Mutating an antibody against a DUF1488 family protein

The target is a DUF1488 family protein from Paraburkholderia: MEAIIEETISEEAPRVLPDKSGVAFCITSGKTSADCVVSIRALEDWFWLPRGADTARVLTTFSDGYGRIRAVAERRVRASSGQHVYLKTDDFRSRG

The starting antibody Fv, numbered sequentially along each chain, is: VH: EVQLQQSGPELVKPGASVKISCKASGYLSSFIQMNWMKQSPEKSLEWIGEINTKTGETTDNQKFKAKATLTVDKSSSTAYMQLKSLTSEDSAVYYCARVLLEYWGQGTSVTVSS VL: DIVLTQSPASLAVSLGQRATISCRASESVDSDGVSELQWYQQKPGQPPKVLIYAADDLQSGVPARFSGSGSGTDFSLNIHPVEEDDIAMYFCQQSKKKPLTFGGGTKLEIK

A model of the two together, with the target as the first chain:
């Protein structure tokens, strides 16, 4: 039983980084896959995350905002040739 | 503990090949991309390429295309880099890195000596 | 390839003073208004450690005396006040375009 778990843990679940700098997640846009991080500061500034929130609150906030976070991440993937996307506060600012 | 564990140092002769491993543990094993870097003794870091550890697809720096081959064993969450036709110019420390290059392996020293 | 040119190659600064390290890119590293430029610290025998993402976003756990600024092609890393623990090599790195590239490094020493 234990040996099989490692082979099945390739899930793309979002995770709070150990240093609590952000939430790591993965997206697939067309045939391109990208590893992404959204900064805690962006979640505080745009998604109402309380300062000093614990991991559970951070993940709930991320889940509630996922649609917008994913859309911004996909825009960044299309705008660059990289498959590594770091989203900070400025990425969520409206244009115009 | 969350780590990228690389294989140990290699002392090899010119013309030989070496295969370096990098095993992700903990939640690092759930990410898609693994990156490889070369750092020669004169210091500058060079990106060798990256591998999608779910599909095995690679994006290689053209400079290293003939030198390095990136592979992955999905069942063990271990990425590999094979360096072939080694010369003294290949003597360097090689790193794997993941999560927007935040998490780095400890490095693998390759020394090519005649 | 995007070439990153760091200056100076070596810098000696008194304790408590300001150190400024420059990184110039051969073309813009901006994507959709965000600069794809990181700063790393590396001490002998260790892998690089990221200090700053996206030009000015300080990584968690990195002291506030480190800061980054710039956009487009011109970037700076500032350390103020400089402490003994800051003796290291510093690299900029861009992720706008593949191949990912690094600056040549700047050695910081205490005089």
């Amino acid at each position: 039983m234990e040996a099989i778990i490692e082979e099945t843990i390739s899930e793309e679940a979002p995770r709070v980084l150990p240093d609590k700098s952000g939430v790591a997640f993965c997206i697939t846009s067309g045939k391109t896959s990208a590893d992404c991080v959204v900064s805690i500061r962006a979640l505080e500034d745009w998604f109402w995350l309380p300062r000093g929130a614990d991991t559970a609150r951070v993940l709930t906030t991320f889940s509630d905002g996922y649609g917008r976070i994913r859309a911004v991440a996909e825009r960044r993937v299309r705008a660059s040739s990289g498959q590594h996307v770091y989203l900070k506060t400025d990425d969520f600012r409206s244009r115009g | 503990e969350v780590q990228l564990q690389q294989s140990g140092p290699e002392l090899v002769k010119p013309g030989a090949s070496v295969k370096i491993s990098c095993k992700a543990s903990g939640y690092l094993s759930s990410f898609i991309q693994m990156n490889w870097m070369k750092q020669s003794p004169e210091k500058s870091l060079e990106w060798i390429g990256e591998i999608n550890t779910k599909t095995g697809e690679t994006t290689d720096n053209q400079k290293f295309k003939a030198k390095a081959t990136l592979t992955v064993d999905k069942s063990s969450s271990t990425a590999y880099m094979q360096l072939k036709s080694l010369t003294s110019e290949d003597s360097a420390v090689y790193y794997c890195a993941r999560v927007l290059l935040e998490y780095w392996g400890q490095g693998t020293s390759v020394t090519v000596s005649s | 390839d995007i070439v990153l040119t760091q200056s100076p190659a070596s810098l000696a600064v008194s304790l408590g003073q300001r150190a400024t390290i420059s990184c110039r890119a051969s073309e813009s590293v901006d994507s959709d208004g965000v600069s794809e430029l990181q700063w790393y610290q590396q001490k002998p025998g260790q892998p690089p450690k990221v200090l700053i993402y996206a030009a000015d976003d300080l990584q968690s756990g990195v002291p506030a005396r480190f800061s980054g600024s710039g956009s487009g092609t011109d970037f700076s890393l500032n350390i103020h006040p400089v402490e003994e623990d800051d003796i290291a090599m510093y690299f900029c790195q861009q992720s706008k375009k593949k191949p990912l590239t690094f600056g040549g490094g700047t050695k910081l020493e205490i005089k």

All structures and binding effects described here are computed, and none is measured.

We begin in CDR-H1 with heavy-chain F31L, which is predicted to destabilize the complex severely. The phenylalanine lies against target A24 and D35. The variant cannot be placed reliably on the target, so we can only infer that leucine fails to replace the broad, flat ring.

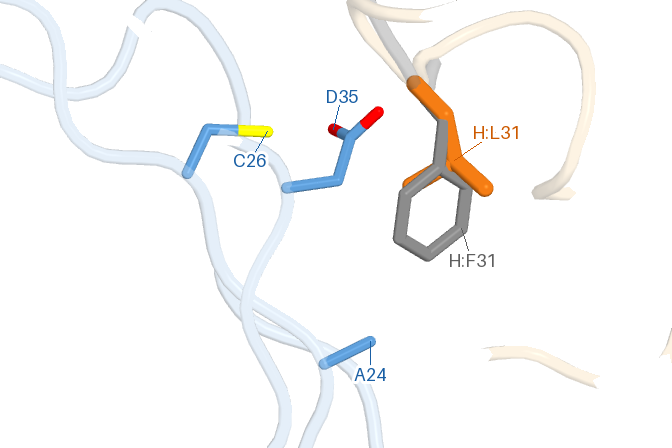
Heavy-chain F31L beside target A24, C26 and D35, with the old side chain gray, the new one orange and target residues blue. Each close-up shows one of several predicted models, with close polar atoms joined by dashes; the text counts only contacts that most of the models share.

With light-chain A54D, in CDR-L2, predicted affinity decreases. The alanine nestles against target Y86 and K88, and its backbone hydrogen-bonds to K88. An aspartate near a lysine may sound attractive, but this variant's binding mode is uncertain. Perhaps the spot is too snug for a larger, charged group.

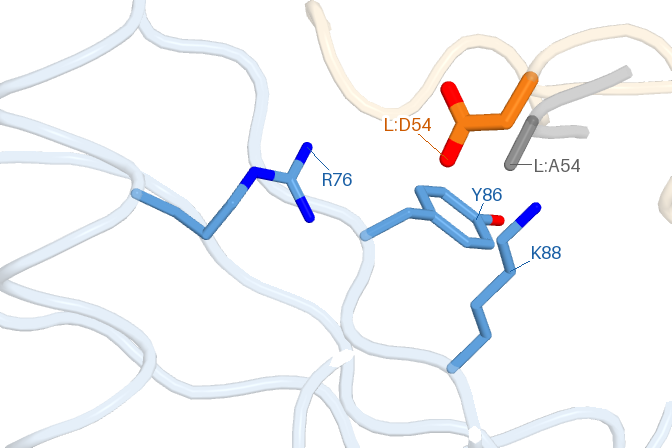
Light-chain A54D with target R76, Y86 and K88.

In the same loop, light-chain D57V sharply decreases predicted affinity. The aspartate hydrogen-bonds to target Y86 and touches both Y86 and K88. Valine cannot make that bond, a plausible cause, though the modelled arrangement is too doubtful to confirm it.

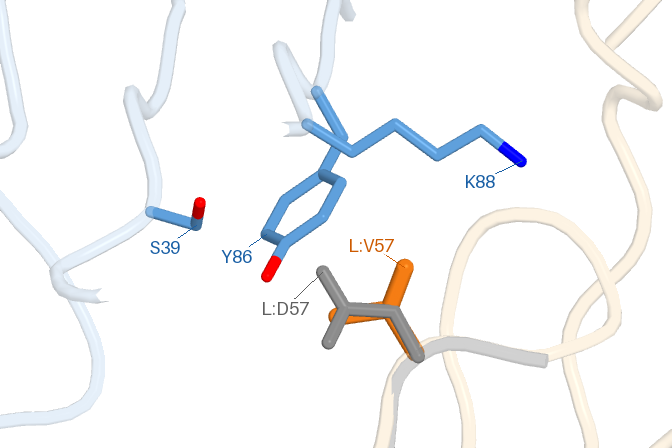
Light-chain D57V with target S39, Y86 and K88.

Heavy-chain L100Y, in CDR-H3, is predicted to destabilize the complex greatly. The leucine sits among target V37, H84, V85 and Y86. No dependable structure emerges for the variant, but a long, rigid tyrosine with a polar tip may not fit so enclosed a space.

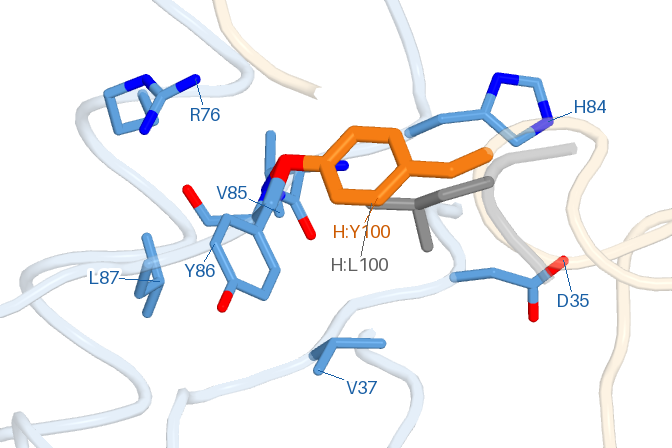
Heavy-chain L100Y with target D35, V37, R76 and H84 through L87.

For light-chain K97Q, in CDR-L3, predicted affinity decreases steeply. The lysine only grazes target S81, and the variant's position on the target is unresolved. The contacts do not explain so large an effect.

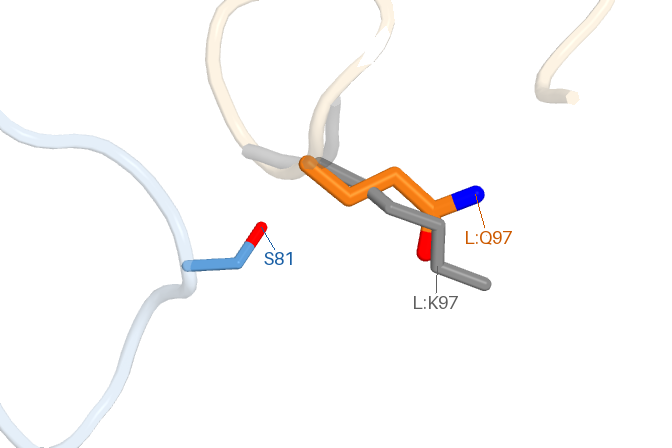
Light-chain K97Q near target S81, with the variant overlaid on the earlier design's pose.

Heavy-chain E102M, in CDR-H3, is predicted to stabilize the complex substantially. The glutamate holds a negative charge close to target D19, whereas the neutral methionine settles against target V37 and Y86. Relief of repulsion and a flexible nonpolar fit probably both help. Heavy-chain L100 and L101 also gain contacts, although heavy-chain E50 loses its hydrogen bond to target H84. We keep this variant as the best design so far.

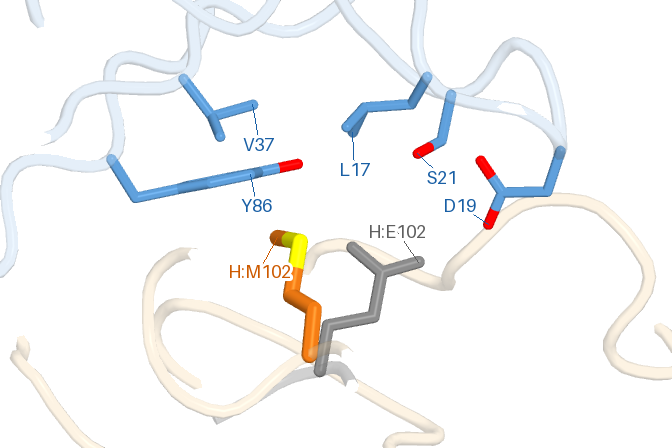
Heavy-chain E102M with target L17, D19, S21, V37 and Y86.

Light-chain V34L, in CDR-L1, leaves predicted affinity essentially unchanged. Valine rests against target R76, while leucine touches target D91 instead. This looks like an even trade, with a nonpolar side chain beside a charged residue either way, and we retain valine.

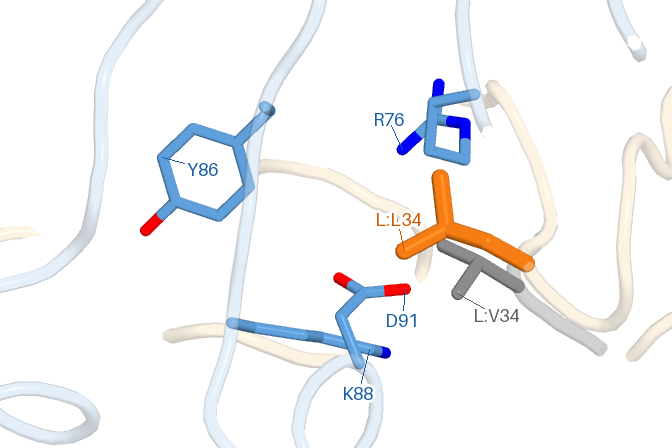
Light-chain V34L with target R76, Y86, K88 and D91.

Heavy-chain I32A, in CDR-H1, has little predicted effect on the complex. Isoleucine contacts target E12 and C26, and alanine merely brushes E12, suggesting that bulk here contributes little. Heavy-chain M102 also shifts from target V37 and Y86 to L17. The mutation is not kept.

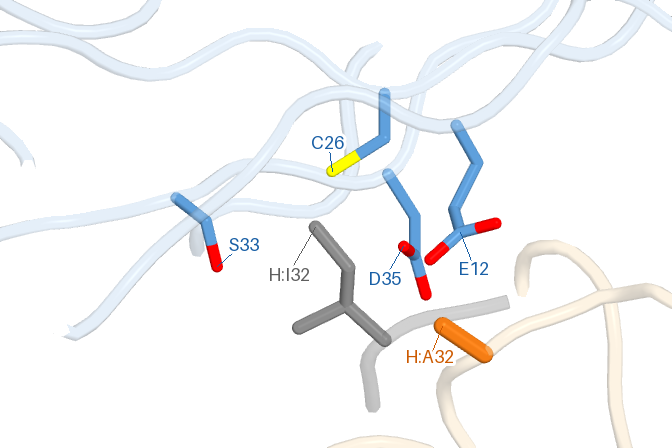
Heavy-chain I32A with target E12, C26, S33 and D35.

Predicted affinity holds steady with light-chain S31L, in CDR-L1. Serine hydrogen-bonds to the backbone of target A79, while leucine leans on A79 and S80. The added surface may offset the lost bond. Serine stays.

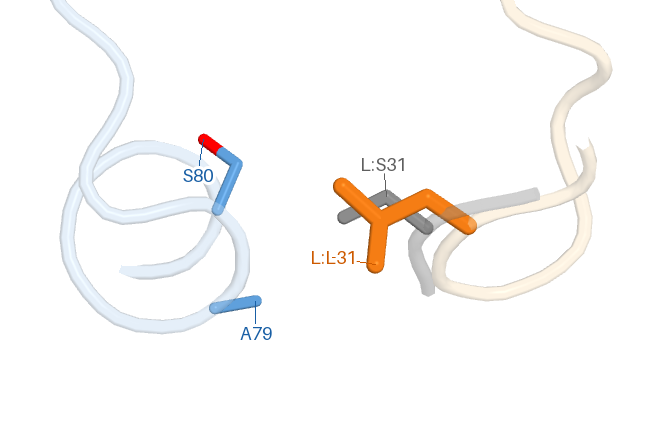
Light-chain S31L with target A79 and S80.

Light-chain S60T, in CDR-L2, is predicted to leave the complex about as stable as before. Serine touches target D19 and S21, and threonine touches only S21. Either small hydroxyl side chain seems acceptable, and we keep the original.

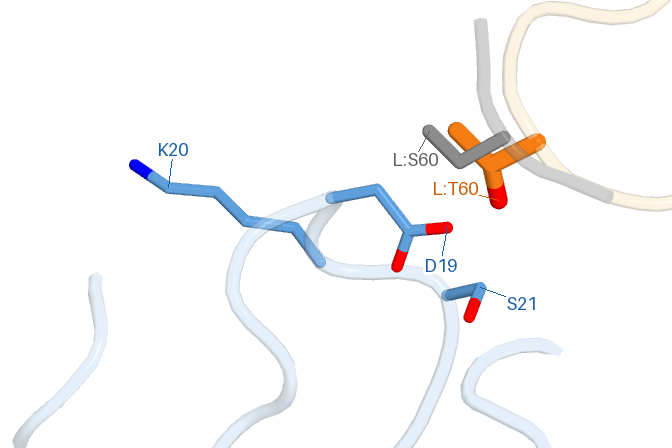
Light-chain S60T with target D19, K20 and S21.

Heavy-chain M102F is predicted to destabilize the complex markedly. Methionine reaches both target V37 and Y86, but phenylalanine reaches only Y86. Its neighbors suffer too: heavy-chain L100 loses target D35 and C36, and heavy-chain L101 loses target H84. Removing the original charge is apparently not enough, as a stiff ring seems to disturb a loop that accommodates a pliable chain.

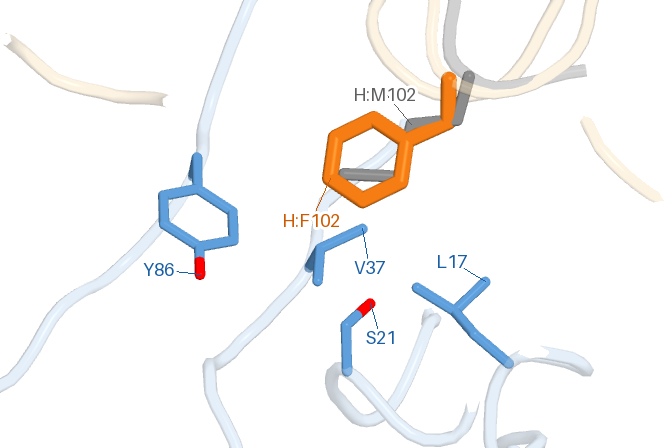
Heavy-chain M102F with target L17, S21, V37 and Y86.

With light-chain V34T, predicted affinity increases. Threonine keeps valine's contact with target R76 and adds a hydrogen bond to target D91. It has nearly valine's shape, with a hydroxyl replacing a methyl. Since leucine reaches D91 without benefit, the hydrogen bond is the likely source of the gain. This variant, which also carries heavy-chain E102M, becomes the best design so far.

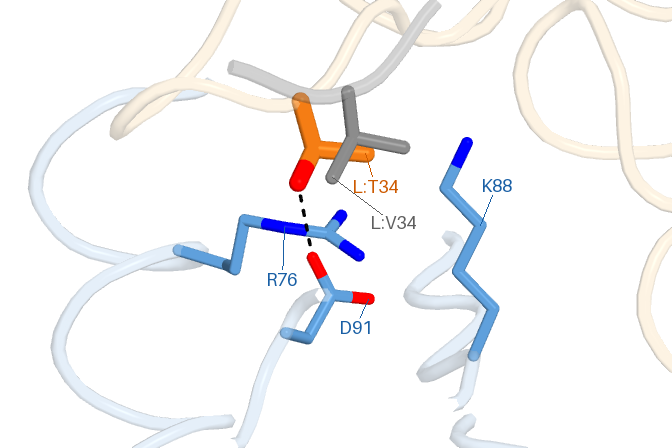
Light-chain V34T with target R76, K88 and D91.

Nearby, light-chain E36Y is predicted to destabilize the complex. Glutamate forms a salt bridge with target R76 and a hydrogen bond with S80. Tyrosine lies against target R76 and Q83 and hydrogen-bonds to both, but these neutral contacts apparently do not make up for what the acid provides.

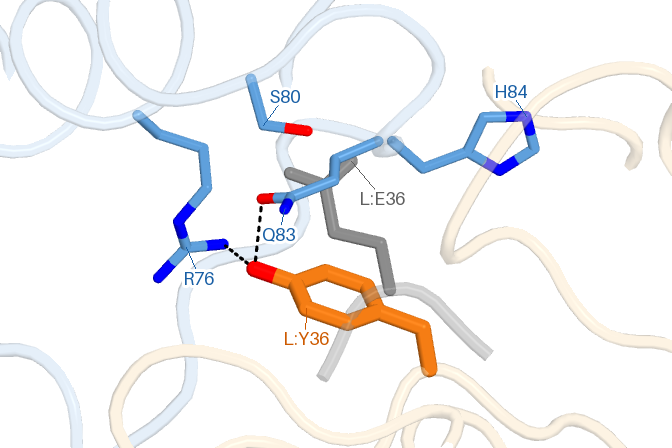
Light-chain E36Y with target R76, S80, Q83 and H84.

Predicted affinity decreases with light-chain D32P, also in CDR-L1. The aspartate makes salt bridges with target R75 and R95, and its backbone hydrogen-bonds to R95. Proline gives all this up for a contact with target A79, which neighboring light-chain S31 lets go. Lost charge pairing is a likely cause, and proline may also distort the loop.

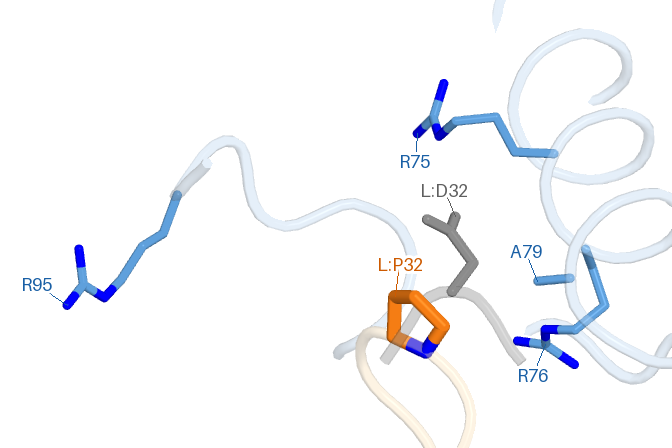
Light-chain D32P with target R75, R76, A79 and R95.

Heavy-chain Y103R, in CDR-H3, decreases predicted affinity. Tyrosine rests on target P18, while arginine forms a salt bridge with target D19, and heavy-chain V2 also loses touch with P18. Aromatic rings pair well with proline, and the new salt bridge may barely repay the cost of shedding water.

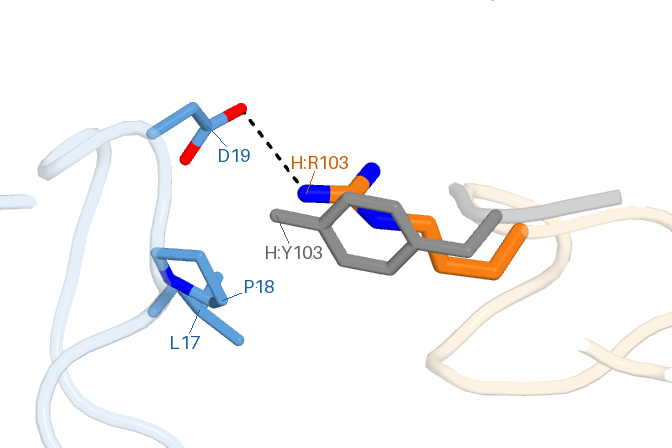
Heavy-chain Y103R with target L17, P18 and D19.

Heavy-chain V99L, in CDR-H3, is predicted to stabilize the complex. Valine only skims target L17, A24 and V37, whereas the longer leucine makes firm contact with A24 and V37, probably filling a nonpolar gap. Heavy-chain Y103 loses its contact with target P18, so that contact alone may not explain the arginine result. CDR-H1 gains contacts with target S33 and D35, but similar gains accompany light-chain E36Y and heavy-chain Y103R, making the leucine's own fit the better explanation. We keep it.

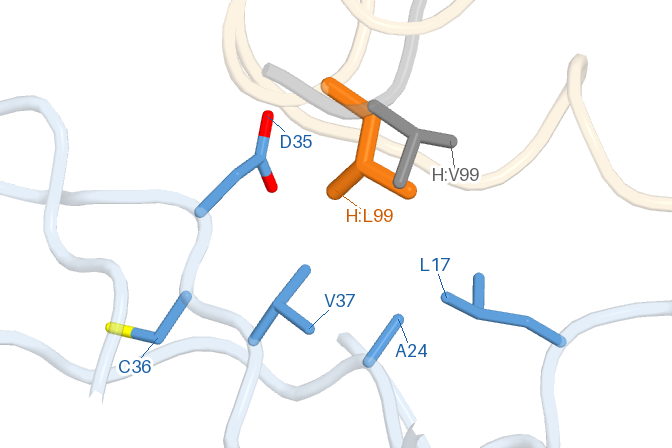
Heavy-chain V99L with target L17, A24, D35, C36 and V37.

The best design overall combines heavy-chain V99L and E102M with light-chain V34T. Its predicted affinity is far higher than that of the starting antibody, and its interface is modelled with confidence.

Its sequence is: VH: EVQLQQSGPELVKPGASVKISCKASGYLSSFIQMNWMKQSPEKSLEWIGEINTKTGETTDNQKFKAKATLTVDKSSSTAYMQLKSLTSEDSAVYYCARLLLMYWGQGTSVTVSS VL: DIVLTQSPASLAVSLGQRATISCRASESVDSDGTSELQWYQQKPGQPPKVLIYAADDLQSGVPARFSGSGSGTDFSLNIHPVEEDDIAMYFCQQSKKKPLTFGGGTKLEIK

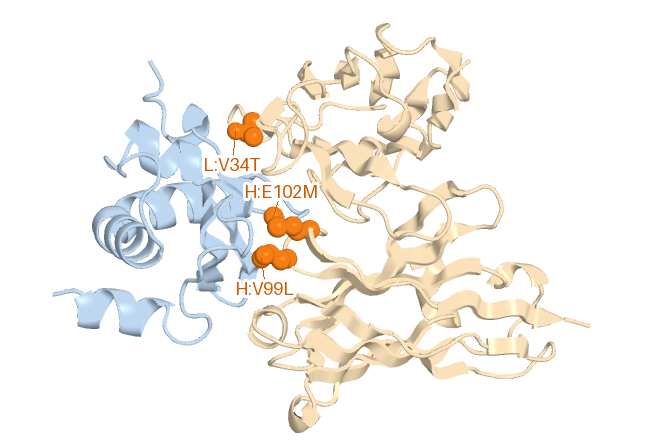
The final complex, with the target pale blue, the antibody pale orange and side chains that differ from the start as orange spheres.

So what does this target want? Across target L17, A24, V37 and H84 through Y86, the predictions favor nonpolar side chains of the right shape: leucine at heavy-chain 99 and 100, and flexible methionine at heavy-chain 102, which ends up against L17. They disfavor the rings tried at heavy-chain 100 and 102, and an acid at 102 near target D19. Aromatics are preferred at heavy-chain 31 and 103.

Around target R75, R76, K88 and R95, the predictions favor polar partners: acids at light-chain 32, 36 and 57, and threonine at light-chain 34 to hydrogen-bond with target D91. Extra acid is not always welcome, since light-chain 54 does better as alanine. Light-chain K97 is best retained, for reasons that remain unclear, while heavy-chain 32 and light-chain 31 and 60 tolerate the mutations tried with little predicted change.